Scientist: The target is a bacterial phasin domain-containing protein: MERQKILQQMIDLNKIFFDSWFSMMAMFQHQTEEILKPFVDCMPGMDGRMKKFIRHWSEECKKNRETFKRDIDAGYAKAEAFFDYHAILKFQEQNEQLLNDFLSQTTWMPDDFKTAAEKMADVYKDGCDKFRRYVEKNINGVSDFSSSSGKPGRKAGSRKK

The starting minibinder is: PSKKEIELFFLQLLIYRTENAINMADFMIKETGSKEAKKYKKKFKKILKQAKKLEKEVKKLDD

Colleague: All the structures and binding effects here come from computation, not measurement.

Scientist: What happens with binder Met24 to Val, in the first helix?

Colleague: It is predicted to be tolerated. Methionine reaches target Met25, Met120 and Tyr124, whereas the shorter valine meets the target's own Met24. The starting design remains the template.

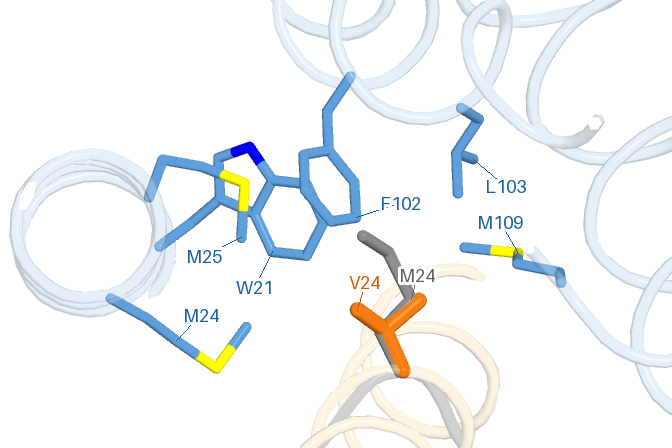
Binder Met24 to Val near target Trp21, Met24 and Met25, with the superimposed old side chain gray, the new one orange and target residues blue. Each close-up shows one of several predicted models, with close polar atoms joined by dashes; a bond that most other predictions lack is treated as absent in the text.

Scientist: And Phe44 to Tyr, in the second helix?

Colleague: Predicted affinity holds level, so the template stays. Both rings lie against target Phe17, Ser20 and Met24. Tyrosine adds hydrogen bonds to target Ser20 and the Trp21 backbone, which may only repay the cost of burying its hydroxyl.

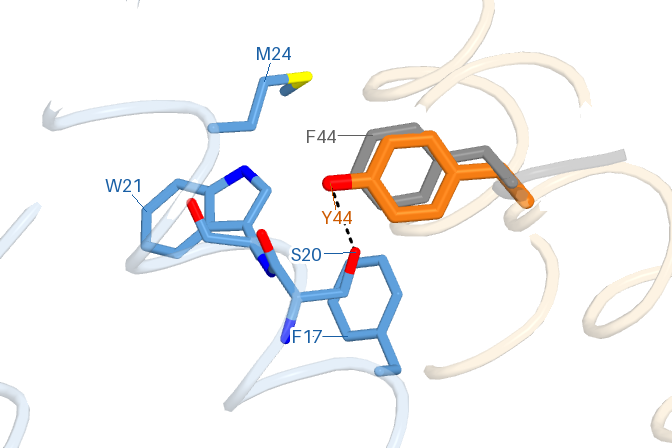
Phe44 to Tyr with target Phe17, Ser20, Trp21 and Met24.

Scientist: What about Phe9 to Pro?

Colleague: This is predicted to be tolerated, though not adopted. Phenylalanine fills a patch including target Phe83, Tyr134 and Val135, and proline gives all of it up. Proline also tends to disrupt helices, so the outcome has no evident explanation.

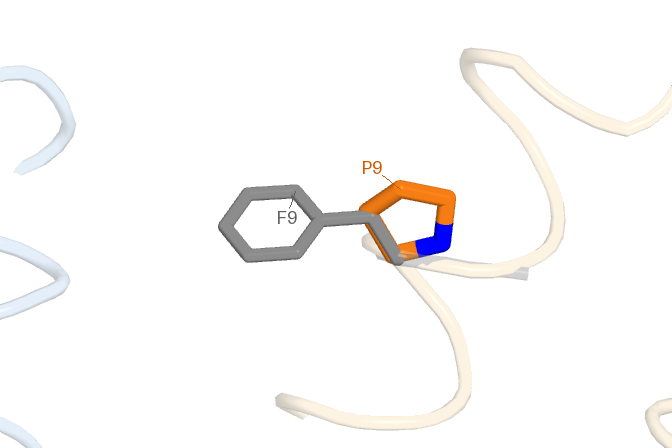
Phe9 to Pro, superimposed, with no target residue close enough to draw.

Scientist: Suppose we combine Phe9 to Tyr with Leu14 to Ala?

Colleague: Expected binding is about the same, and neither is kept. Tyrosine trades the old patch for target Tyr85, while alanine loses leucine's hold on target Leu13, Asn14 and Phe17. The rest of the interface may compensate.

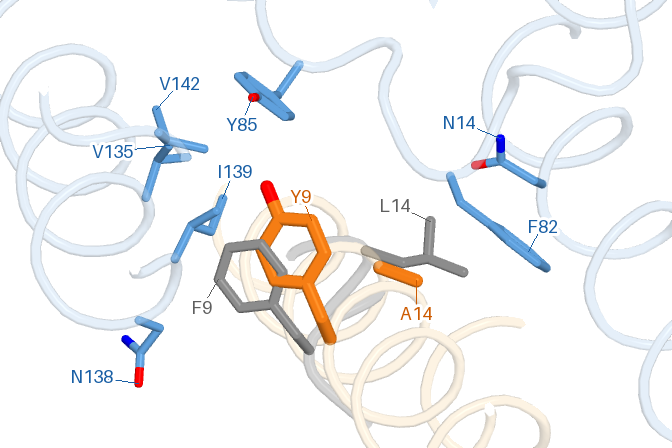
Phe9 to Tyr and Leu14 to Ala, with target Asn14, Tyr85 and Val135.

Scientist: How does Phe27 to Asp fare?

Colleague: Predicted affinity hardly moves. The ring rests on target Ala116, Lys119 and Met120, while aspartate makes no lasting contact, suggesting that this patch contributes little. The template stands.

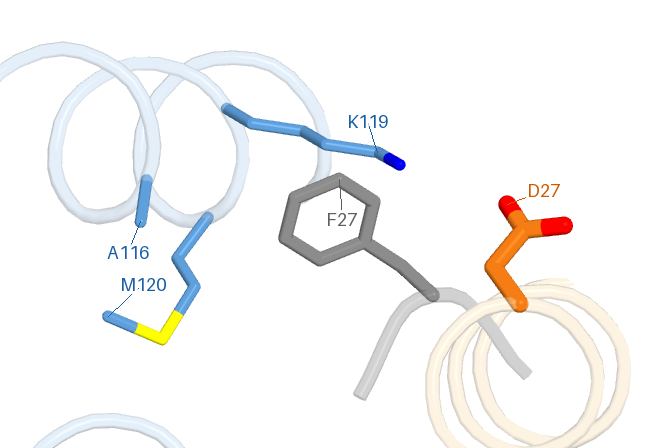
Phe27 to Asp beside target Ala116, Lys119 and Met120.

Scientist: And Ala25 to Val with Ser34 to Thr?

Colleague: The pair is predicted to be neutral and is left behind. Valine sits closer against target Met24, but threonine, in the loop between the helices, loses serine's hydrogen bond to target Gln31. The effects may cancel.

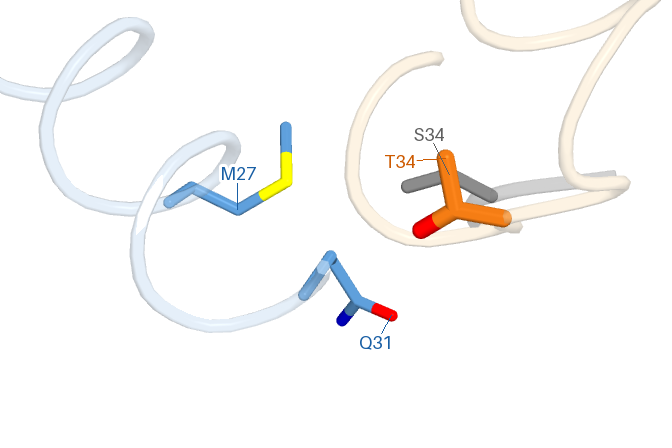
Ser34 to Thr, superimposed, near target Met27 and Gln31.

Scientist: What do Glu36 to Phe and Ala37 to Trp do?

Colleague: They are predicted to be tolerated, without displacing the template. The old residues meet only target Met27. Both rings also cover target Met24, and tryptophan reaches target Phe28 and hydrogen-bonds to Gln31. However, binder Met28 and Ser34 lose contacts, perhaps offsetting this.

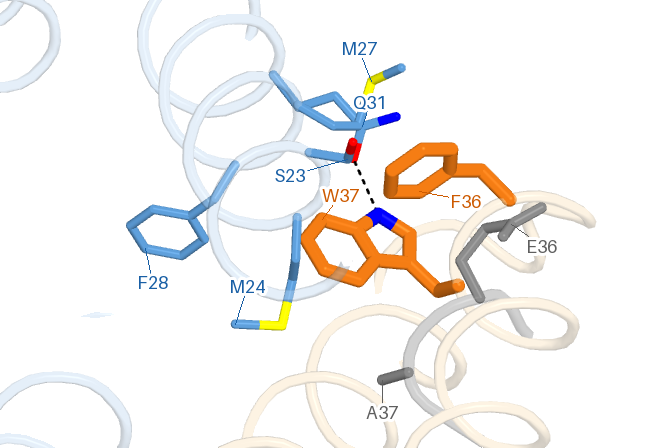
Glu36 to Phe and Ala37 to Trp, with target Met24, Met27, Phe28 and Gln31.

Scientist: Now take Arg17 to Gln, Met24 to Tyr and Phe44 to Val.

Colleague: That mutant is expected to be a far weaker binder and is dropped. Its position on the target is too uncertain to read contacts from. Arg17 and Phe44 both normally lean on target Phe17, so shortening them may undermine that site, but tyrosine could also crowd its surroundings.

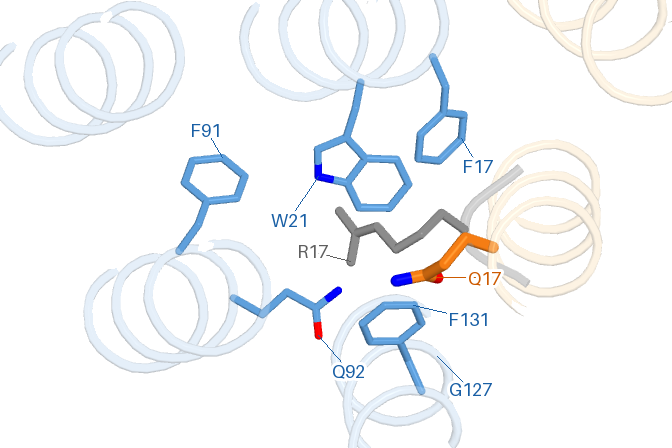
Arg17 to Gln with target Phe17, Trp21 and Phe131.

Scientist: What about Ile6 to Lys?

Colleague: Predicted affinity rises, and this becomes the template. Isoleucine has no consistent partner, whereas lysine reaches target Phe145. Its long carbon chain may lie along the ring while its charge stays in water. Binder Asn20 also gains contact with target Gly127.

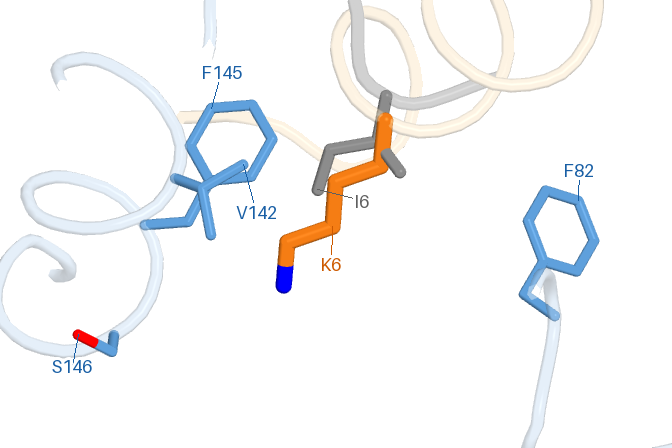
Ile6 to Lys near target Phe82, Val142 and Phe145.

Scientist: From there, Lys6 to Trp with Phe44 to Val?

Colleague: The combination is predicted to be severely damaging, so Lys6 and Phe44 stay. Tryptophan still touches target Phe145, but valine loses the ring's contacts with target Phe17, Ser20, Trp21 and Met24, and binder Tyr40 loosens too. Valine is the likelier cause, though it never appears alone.

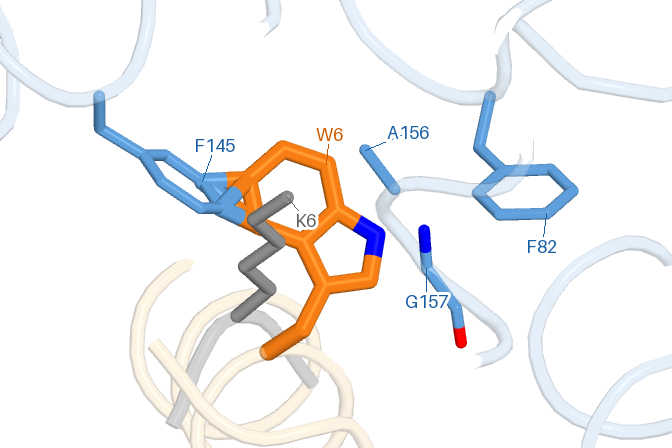
Lys6 to Trp near target Phe82 and Phe145.

Scientist: And Glu31 to Asp with Tyr40 to Gln?

Colleague: Predicted affinity falls, and both are discarded. Glu31 merely grazes target Ala116, so aspartate has little to lose. Tyrosine covers target Ser23, Met24 and Met27, a surface glutamine only skims, and binder Ser34 and Lys43 lose hydrogen bonds. The missing ring probably matters more.

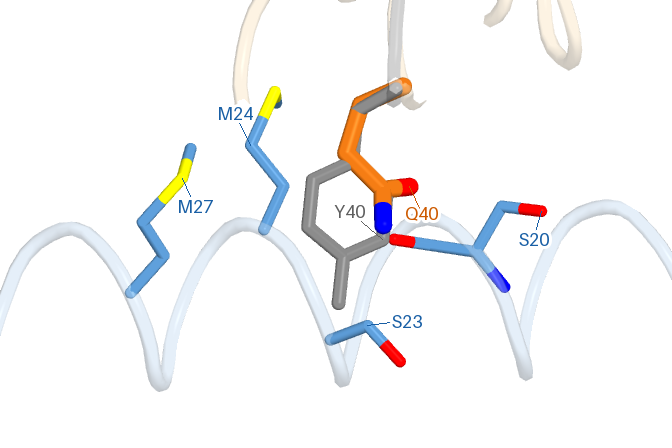
Tyr40 to Gln with target Ser20, Ser23, Met24 and Met27.

Scientist: How about Tyr16 to Leu with Met24 to Val?

Colleague: This is expected to be a stronger binder and becomes the template. Leucine keeps target Tyr134 and exchanges Lys130 for the more hydrophobic Phe131. Valine keeps target Tyr124 and exchanges Met25 and Phe28 for Met24 and Met120. Valine alone was neutral on the earlier template, which suggests that leucine or the combination is responsible.

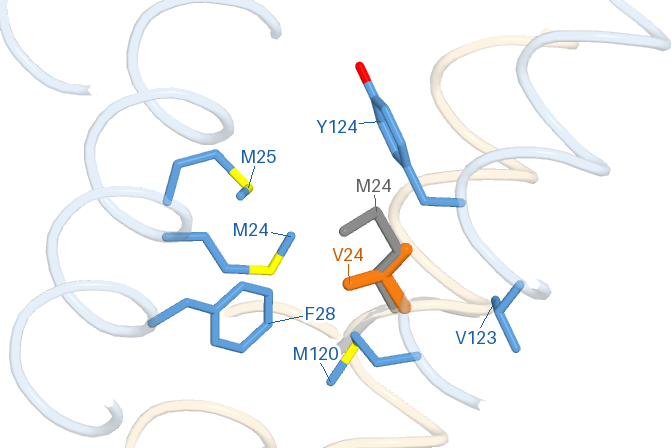
Met24 to Val among target Met24, Met120 and Tyr124.

Scientist: What of Lys4 to Arg, Ala25 to Tyr and Lys43 to Arg?

Colleague: They are predicted to be tolerated, but none carries forward. The arginines preserve the charge and, like the lysines, scarcely engage the target. Tyrosine reaches target Met24 and Met27, but binder Val24 loses target Met24, so one contact may simply replace another.

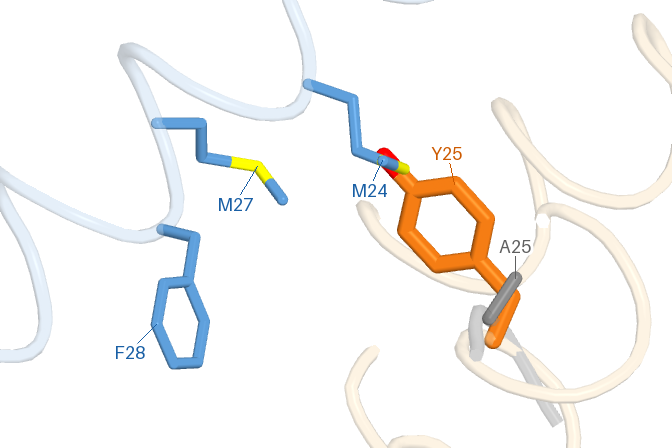
Ala25 to Tyr beside target Met24, Met27 and Phe28.

Scientist: And Asn20 to Glu with Ala25 to Thr?

Colleague: Predicted affinity drops, so the template holds. Threonine, like alanine, only brushes target Met24. Glutamate stays near target Gly127 but loses asparagine's hydrogen bond to the target Tyr124 backbone, a plausible cause since a carboxylate cannot donate one.

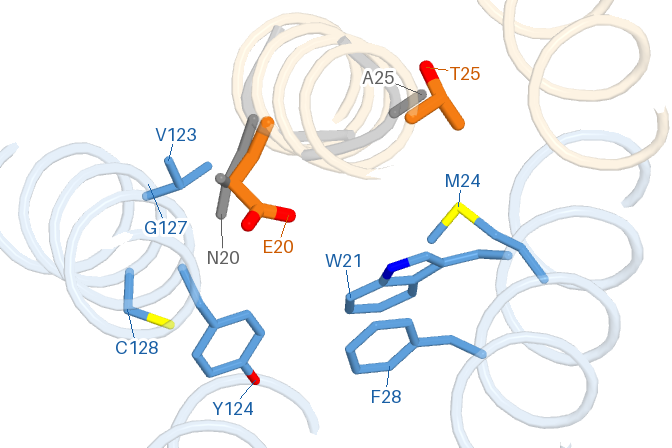
Asn20 to Glu and Ala25 to Thr, with target Met24, Tyr124 and Gly127.

Scientist: What happens with Lys6 to Arg, Phe10 to Glu and Gln50 to Lys?

Colleague: Together they are predicted to be advantageous, and all enter the template. Position 6 now lies against target Phe82 with either residue, and position 50 keeps target Leu13. Glutamate leaves phenylalanine's partners, target Met10 and Asn14, for Phe82. Arg6 and Glu10 are a helical turn apart and might stabilize each other, but the contacts don't single out a cause.

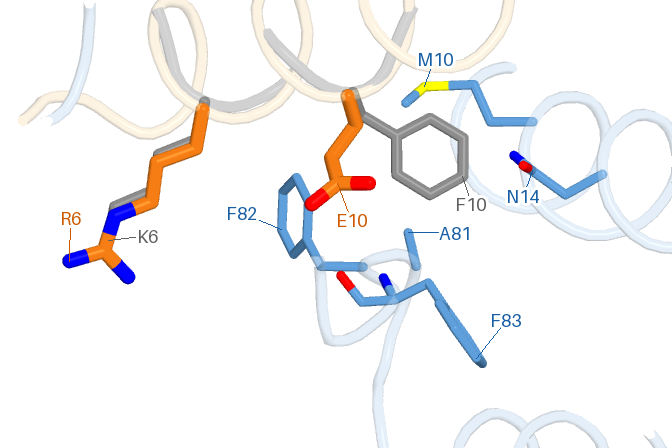
Lys6 to Arg and Phe10 to Glu, with target Met10, Asn14 and Phe82.

Scientist: And Glu36 to Val?

Colleague: Expected affinity is essentially unchanged, and glutamate stays. Both residues touch target Met27, so the charge seems unnecessary for that contact.

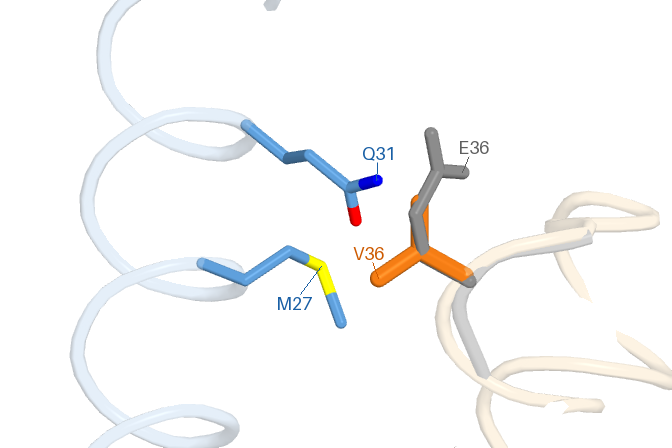
Glu36 to Val near target Met27 and Gln31.

Scientist: What about Glu31 to Phe, Glu36 to Arg and Leu61 to Ala?

Colleague: Predicted affinity falls sharply, with no reliable bound arrangement, and the mutant is set aside. In the template, Glu31 is at the fringe near target Ala116, Glu36 meets target Met27, and Leu61 rests on target Arg3 and Ile6. Added bulk, reversed charge or the shortened leucine could each contribute.

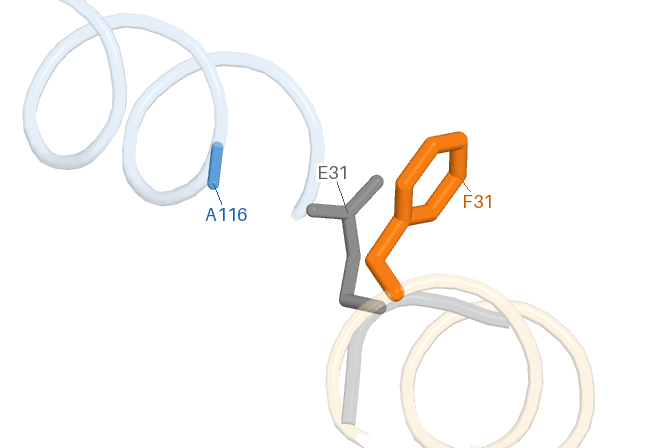
Glu31 to Phe, overlaid on the template's pose, near target Ala116.

Scientist: And Asn20 to Phe?

Colleague: This is expected to be a weaker binder and is not kept. The ring adds target Trp21 and Cys128 but forfeits the hydrogen bond to the target Tyr124 backbone, and binder Val24 loses Tyr124 too. As with glutamate, the missing bond may be the cost.

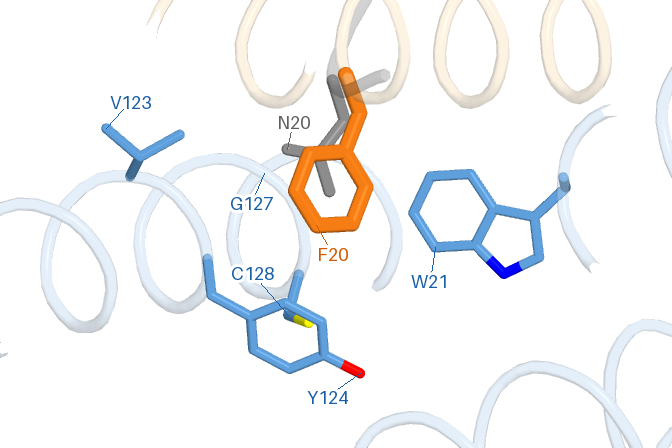
Asn20 to Phe among target Trp21, Tyr124, Gly127 and Cys128.

Scientist: Which design comes out best overall?

Colleague: The one carrying Arg6, Glu10, Leu16, Val24 and Lys50. It is expected to be a far stronger binder than the start, with a confidently modelled interface: PSKKERELFELQLLILRTENAINVADFMIKETGSKEAKKYKKKFKKILKKAKKLEKEVKKLDD

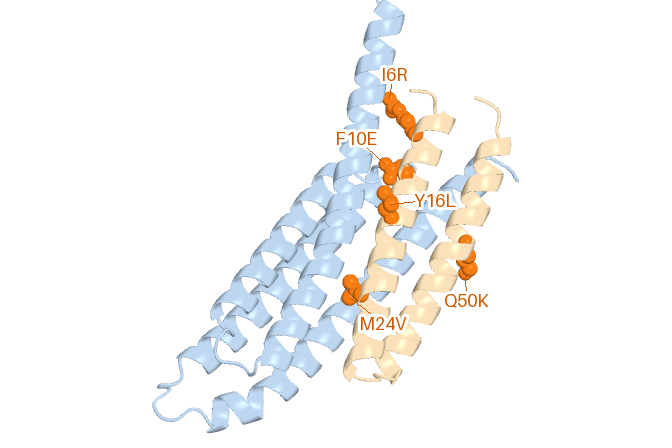
The final complex, with the target pale blue, the binder pale orange and side chains that differ from the start as orange spheres.

Scientist: So what does this target want from a binder?

Colleague: The predictions favor two helices covering a largely hydrophobic surface. Binder Leu14, Arg17, Phe44 and Ile47 surround target Phe17, while Leu13 and Leu16 meet target Phe131 and Tyr134. They favor aromatic rings at binder positions 40 and 44, over the target stretch from Phe17 to Met27, and asparagine at 20 to bond with the target Tyr124 backbone. Position 6 suits a long, positively charged side chain. Valine at 24, glutamate at 10 and lysine at 50 help, if at all, as parts of combinations.

Binder positions 9 and 27 appear forgiving, and extra hydrophobic bulk at 25, 36 or 37 brings no predicted gain. The predictions argue against phenylalanine or glutamate at 20 and against giving up the rings at 40 and 44, although only the phenylalanine at 20 is seen as a lone change.